# A minibinder at the surface of a Ku C-terminal domain-containing protein

The target was a Ku C-terminal domain-containing protein.

Target sequence: MEVLRDRVDQEPVYASELVGVLVAVGREDEAWQEALRHRRWLGGPQWQTLLERRAVMHPEEVIQPYRDLVEQAILNSADKRRYRRAVALLAALRAAYQAAEEAAAFGRYLAEMRRGRAITYGWSPNTPTSLGFGVGRGAGMQTATALIIDGL

Starting binder sequence: NASPAAQRRIKRDLERVADRLIAARPSAEDVILNVISALVEHPEFSAGDEDIQDFLKDLIKRIRRELG

All structures and outcomes here were computed, and none was confirmed by experiment.

## The binder's second helix

The first step put E41D into the starting binder, and the variant was predicted to bind the target less well. Binder E41, late in the second helix, rested against target L110. Aspartate kept that contact and the negative charge, but the binder settled into a different position. With one methylene fewer, the side chain may have lacked the reach for the original arrangement. The substitution was dropped.

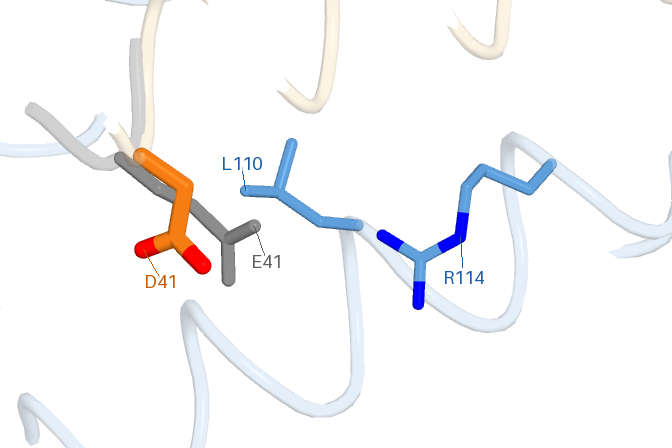
Binder substitution E41D, with the old side chain in gray, the new one in orange, and target L110 and R114 in blue. Each close-up shows one of several predicted models, with close polar atoms joined by dashes; the text goes by what most predictions agree on, which may be fewer bonds.

Applied to the starting design, S37H disfavored binding in the prediction. The small serine had only grazed target L110, M113 and R114. Histidine pressed against all three and hydrogen-bonded to R114, while binder D30 gained a salt bridge to target R117. These added contacts did not explain the loss, although fitting a ring into a serine's space may have carried a cost. Serine stayed.

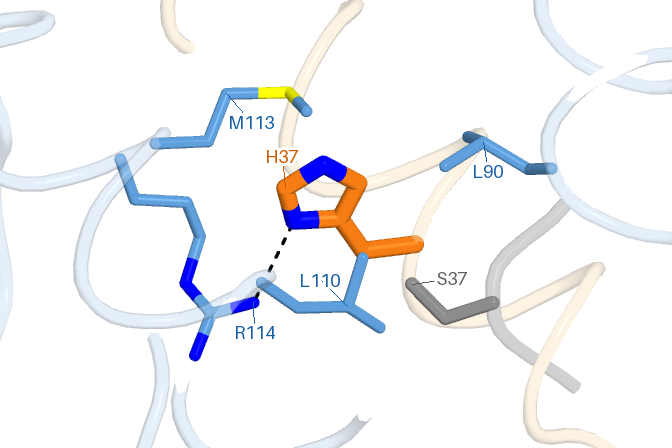
S37H on the binder, beside target L90, L110, M113 and R114.

The computed effect of I32M/S37Q on binding was strongly negative. In the starting design, binder I32 lay against the ring of target Y83 and S37 skimmed the surface near target M113. The variant could not be placed reliably, so there were no new contacts to read. Both substitutions brought longer, more flexible side chains, which may have spoiled the fit, but neither could be blamed alone.

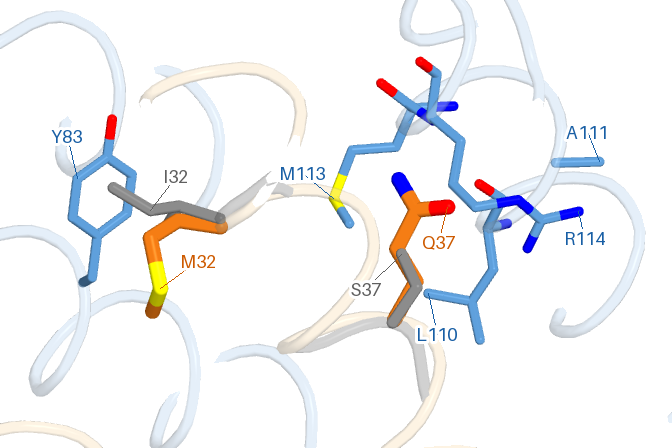
The I32M/S37Q variant laid onto the earlier design's pose, with target Y83, L110, M113 and R114.

One would expect the N34F/E41Q variant to bind more weakly than the best design so far, still the starting sequence. Phenylalanine retained the asparagine's contact with target R114 and also reached target M141 and T145. Glutamine at binder position 41 stayed against target L110. Removing a negative charge near an arginine could have hurt, as could the bulky ring, and this step did not separate the two.

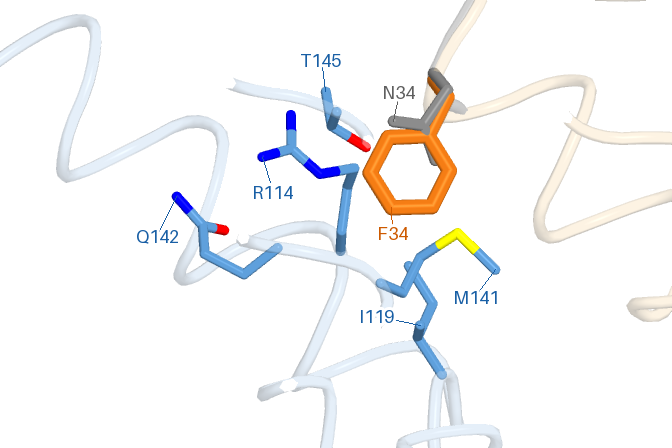
N34F, with the old binder laid onto the new pose, near target R114, M141 and T145.

There was reason to expect that L21V/L33K made binding much weaker. Binder position 21, in the first helix, had no lasting contact with either side chain. Binder L33, however, had sat against target I74, whereas lysine only brushed target I74, M113, R114 and G116. The likelier cause was therefore the exchange of a hydrophobic contact for a loosely held charge, though valine might also have disturbed the binder's fold.

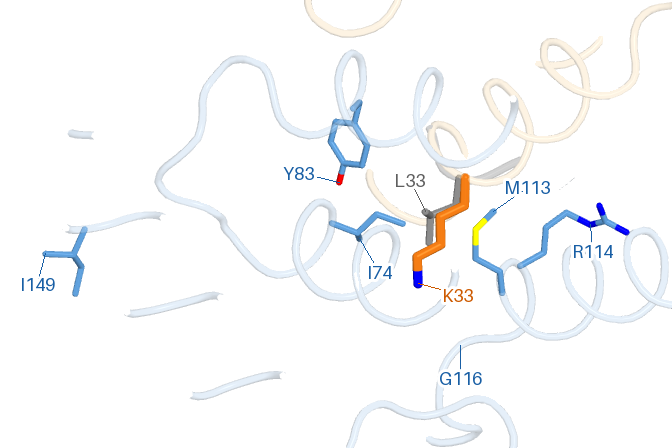
L33K on the binder, among target I74, M113, R114 and G116.

The V40A variant was predicted to bind about as well as the starting design. Valine touched target V87, L90 and F106. Alanine gave up V87, kept the other two and picked up target L110, which binder S37 now also contacted. The backbone hydrogen bond to target R94 survived. This hydrophobic patch seemed to accommodate a smaller nonpolar residue, but nothing was gained and V40 remained.

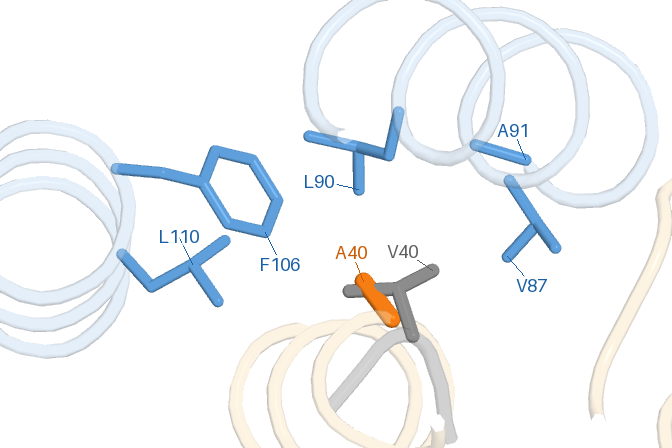
V40A on the binder, facing target V87, L90, F106 and L110.

Made together, N34T/F45Y disfavored binding in the model. Threonine lay against target R114 just as asparagine had. In the loop after the second helix, tyrosine preserved the phenylalanine's contact with target V87 and added a backbone hydrogen bond to target R94. The contacts offered no reason for the decline. A β-branched residue in a helix and a hydroxyl near a nonpolar surface were both possible costs, and the pair was discarded.

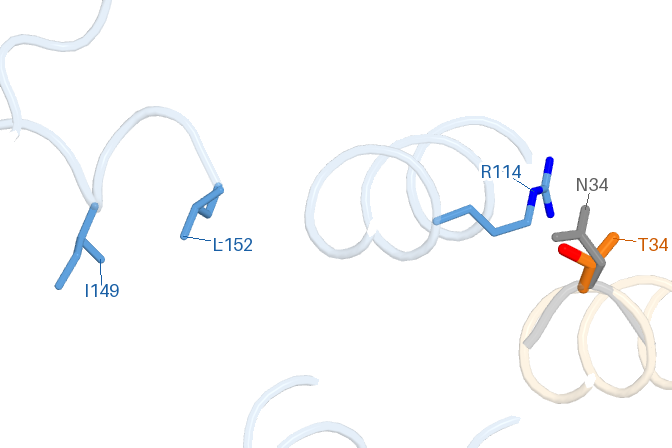
N34T on the binder, with target R114, I149 and L152.

## The start of the second helix and the loop before it

The predicted effect of D30N/L33G on binding was negative. Neither aspartate nor asparagine at binder position 30 engaged the target consistently. Glycine at 33 lost the leucine's contact with target I74, leaving only a glancing approach to target R114, and the binder moved. Glycine offers no side chain to bury and tends to destabilize helices, which made it the more plausible culprit, though it was not tested alone.

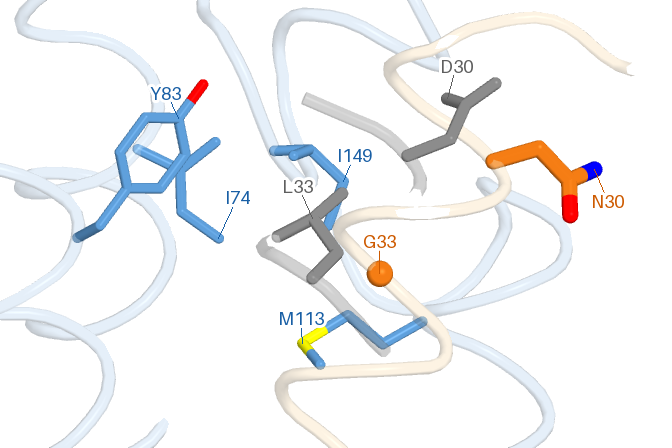
D30N/L33G on the binder, near target I74, Y83, M113 and I149.

Compared with the starting design, the E29Y variant would be expected to hold the target more weakly. Binder E29 had formed a salt bridge with target R82. Tyrosine instead leaned on target I74 and R117, the binder changed position, and its D30 came against target A118. The new contacts apparently did not repay the loss of a charge pair that may have helped orient this end of the helix.

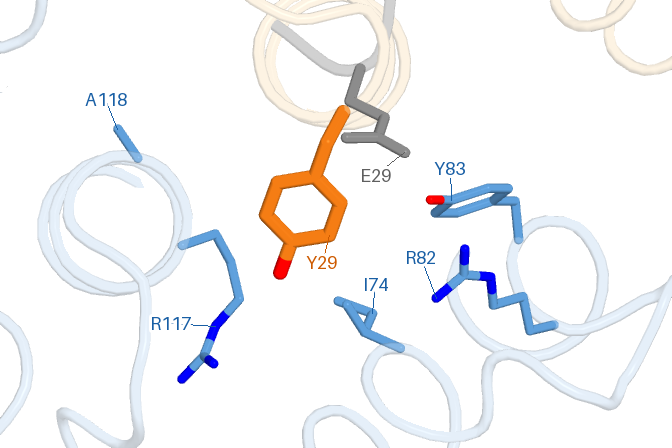
E29Y on the binder, with target I74, R82, R117 and A118.

The next step, S27E, gave reason to expect stronger binding. Position 27 lay in the binder loop leading into the second helix, and neither serine nor glutamate made a persistent contact with the target, so the gain had no direct structural explanation. An acid near a helix's amino terminus can stabilize it, and longer-range attraction to the target's arginines was also possible. The S27E variant became the best design so far.

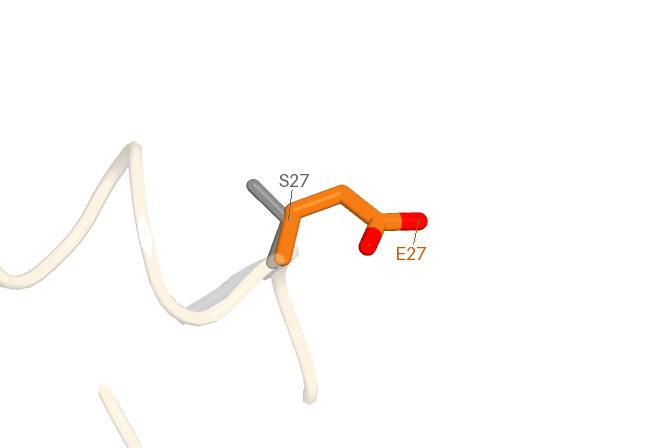
S27E, with the old binder laid onto the new pose and no target residue close enough to be drawn.

With L33D added to that design, the variant was predicted to bind far worse. The leucine had rested on target I74, and with aspartate there was no trustworthy bound arrangement at all. A short carboxylate is costly to strip of water against a nonpolar surface. This single substitution supported what the lysine and glycine pairs had suggested, that binder position 33 needed hydrophobic bulk. Leucine was retained.

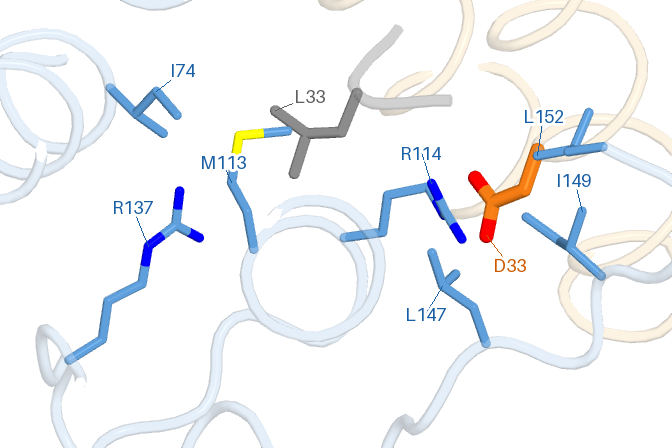
The L33D variant laid onto the earlier design's pose, near target I74, M113, R114 and L147.

## Around target R114 and Y83

Applied to the best design so far, D30S/A38T favored binding in the prediction. Binder position 30 remained without a regular partner. At 38, where alanine had also lacked one, threonine formed a hydrogen bond to target R114. Meanwhile binder V40 lost its contact with target V87 and its backbone hydrogen bond to target R94. A hydroxyl meeting the arginine was an attractive explanation, but removing the charge at 30 may have mattered too. Both substitutions were carried forward alongside S27E.

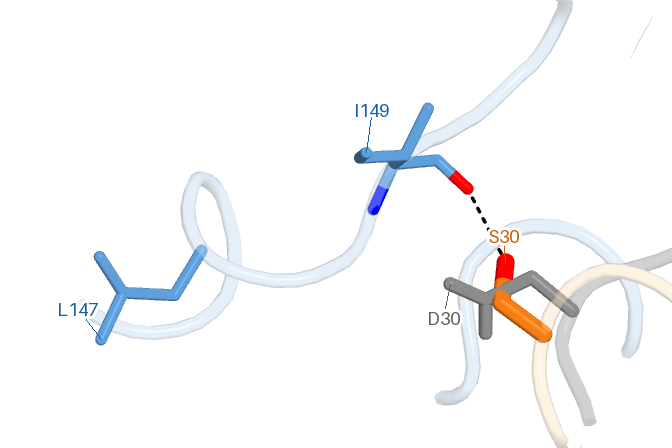
D30S on the binder, with target L147 and I149.

The modelled effect of L21F/I60L on binding was sharply negative. By this point binder L21 touched target L152, a contact that phenylalanine did not maintain. In the third helix, leucine at 60 met target Y83 as isoleucine had, and binder V40 recovered its backbone hydrogen bond to target R94. The lost contact seemed small for so large a drop, so altered packing among the binder's own helices may have contributed. Neither substitution was kept.

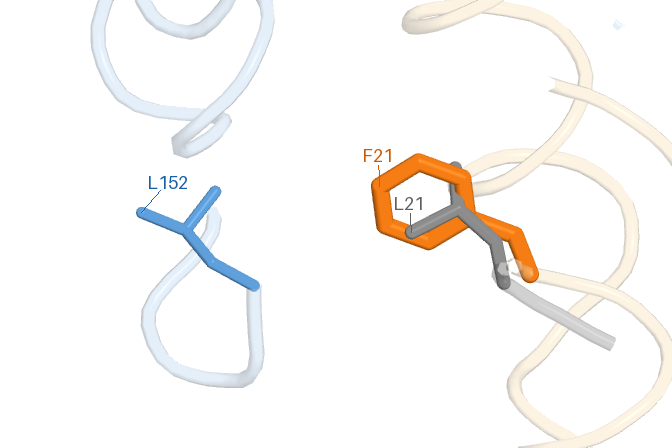
L21F on the binder, next to target L152.

One would expect the L33I variant to bind about as tightly as the best design so far. Leucine now contacted both I74 and M113 of the target, and isoleucine did the same. Set beside lysine, glycine and aspartate, this suggested that the site cared more about a nonpolar side chain of adequate size than about where it branched. With no advantage to the exchange, L33 stayed.

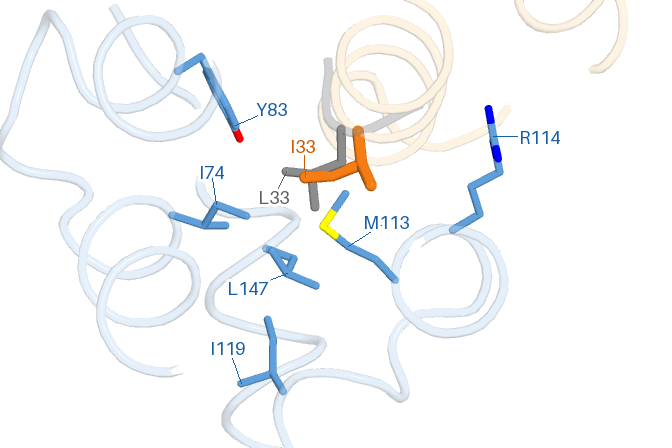
L33I on the binder, among target I74, Y83, M113 and R114.

There was reason to expect weaker binding from E27S/S37A. Alanine at binder position 37 preserved the contacts that serine now made with target L110 and R114, and position 27 still had no stable partner, so the contacts did not account for the result. E27S reversed an earlier favorable substitution and might have been sufficient cause, leaving the effect of S37A unresolved. The pair was set aside.

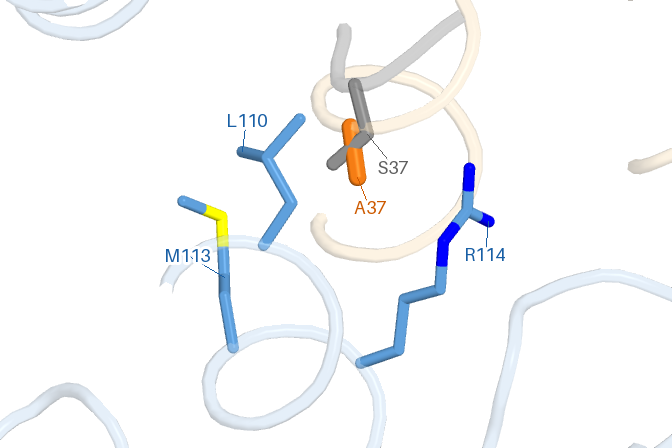
S37A on the binder, with target L110, M113 and R114.

## The loop near target R94 and the helical face

The P43K variant bound about equally well in the prediction. Proline, in the binder loop after the second helix, made only slight contact with target R94, and lysine did no more. Binder V40 and F45 gained backbone hydrogen bonds to that arginine, perhaps because the loop was freer. Any benefit may have been offset by that flexibility or by the nearby like charge, and P43 was kept.

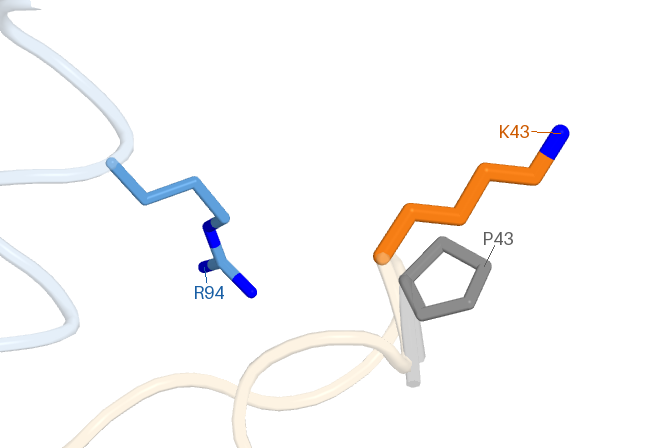
P43K on the binder, beside target R94.

Introduced into the best design so far, S30V/I32W was computed to disfavor binding. Valine at 30 was no more engaged than serine. Tryptophan at 32 kept the contact with target Y83 and extended to target R82, but binder L33, S37 and A47 lost their contacts with target M113, L110 and A88, respectively. The large indole may have propped the binder away from the surface, although a contribution from valine could not be excluded. Both were dropped.

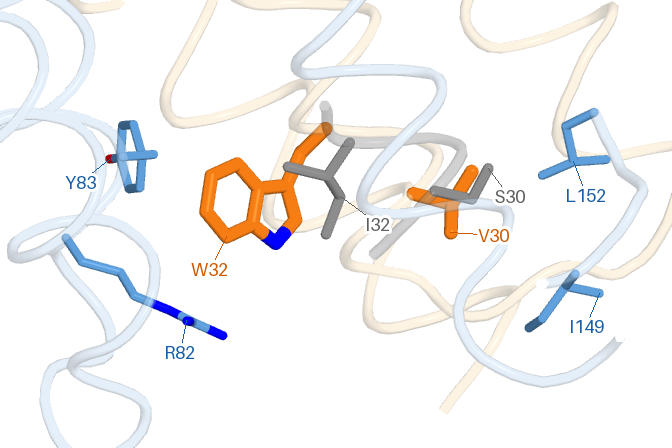
S30V/I32W on the binder, with target R82, Y83, I149 and L152.

For E41H/I60T, the predicted effect on binding was strongly negative. In the best design so far, binder E41 lay against target L110 and formed a salt bridge with target R114, while binder I60 touched target Y83. The variant yielded no dependable placement. Histidine removed the acid and threonine made a hydrophobic position smaller and more polar, so either or both could have undermined the interface. Neither was adopted.

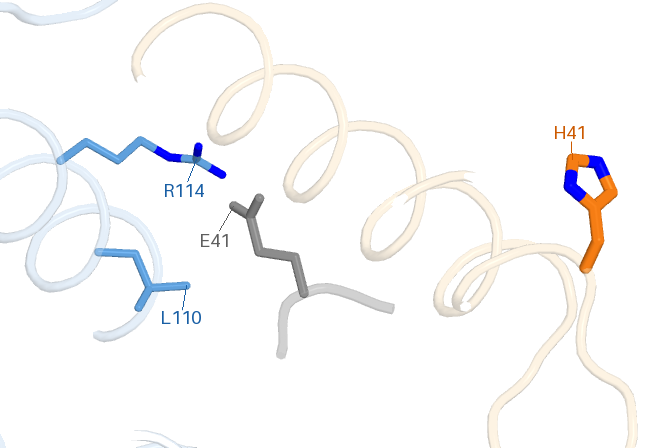
E41H, with the variant laid onto the earlier design's pose, near target L110 and R114.

## The interface as a whole

The best design overall carried S27E/D30S/A38T. It was predicted to bind far better than the starting design, and its interface was modelled with confidence.

Final binder sequence: NASPAAQRRIKRDLERVADRLIAARPEAESVILNVISTLVEHPEFSAGDEDIQDFLKDLIKRIRRELG

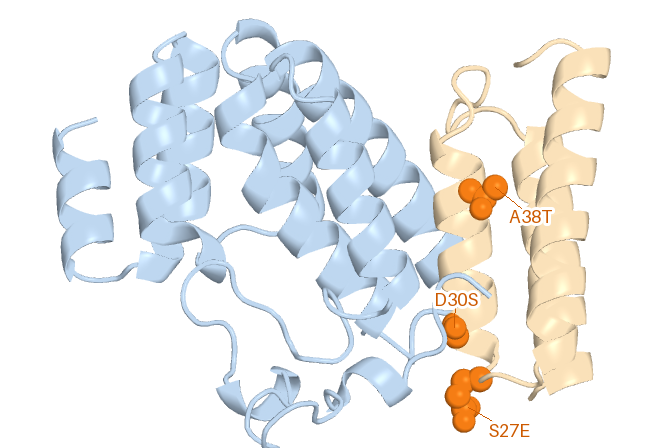
The whole final complex, with the target in pale blue, the binder in pale orange, and the side chains changed by S27E/D30S/A38T as orange spheres.

The predictions favored a stripe of medium-sized aliphatic side chains along the binder's second helix: I32 on target Y83, L33 on target I74 and M113, I36 on target V87, L90 and M113, and V40 on target L90, F106 and L110. Isoleucine served equally at 33, as did alanine at 40 in the starting design. Binder L39 and F45 covered target V87, and binder I60 met target Y83, although these positions were never varied alone.

Around that stripe, the favored design offered acids and hydrogen-bonding groups to the target's arginines. Binder N34, T38 and E41 gathered at target R114, binder E50 paired with target R84, and binder H42 made a backbone hydrogen bond to target R94. Glutamate was preferred to aspartate at binder position 41, to tyrosine at 29, and to serine at 27, even without a contact there.

The predictions argued against charge or glycine at binder position 33 and against larger side chains at 37. Less certainly, since the evidence came from paired substitutions, they also argued against replacing the isoleucines at 32 and 60. Rings introduced at 29, 32, 34 and 37 each reached more of the target, yet all belonged to variants with weaker predicted binding. This surface appeared to reward compact nonpolar side chains and well-placed polar partners more than added bulk.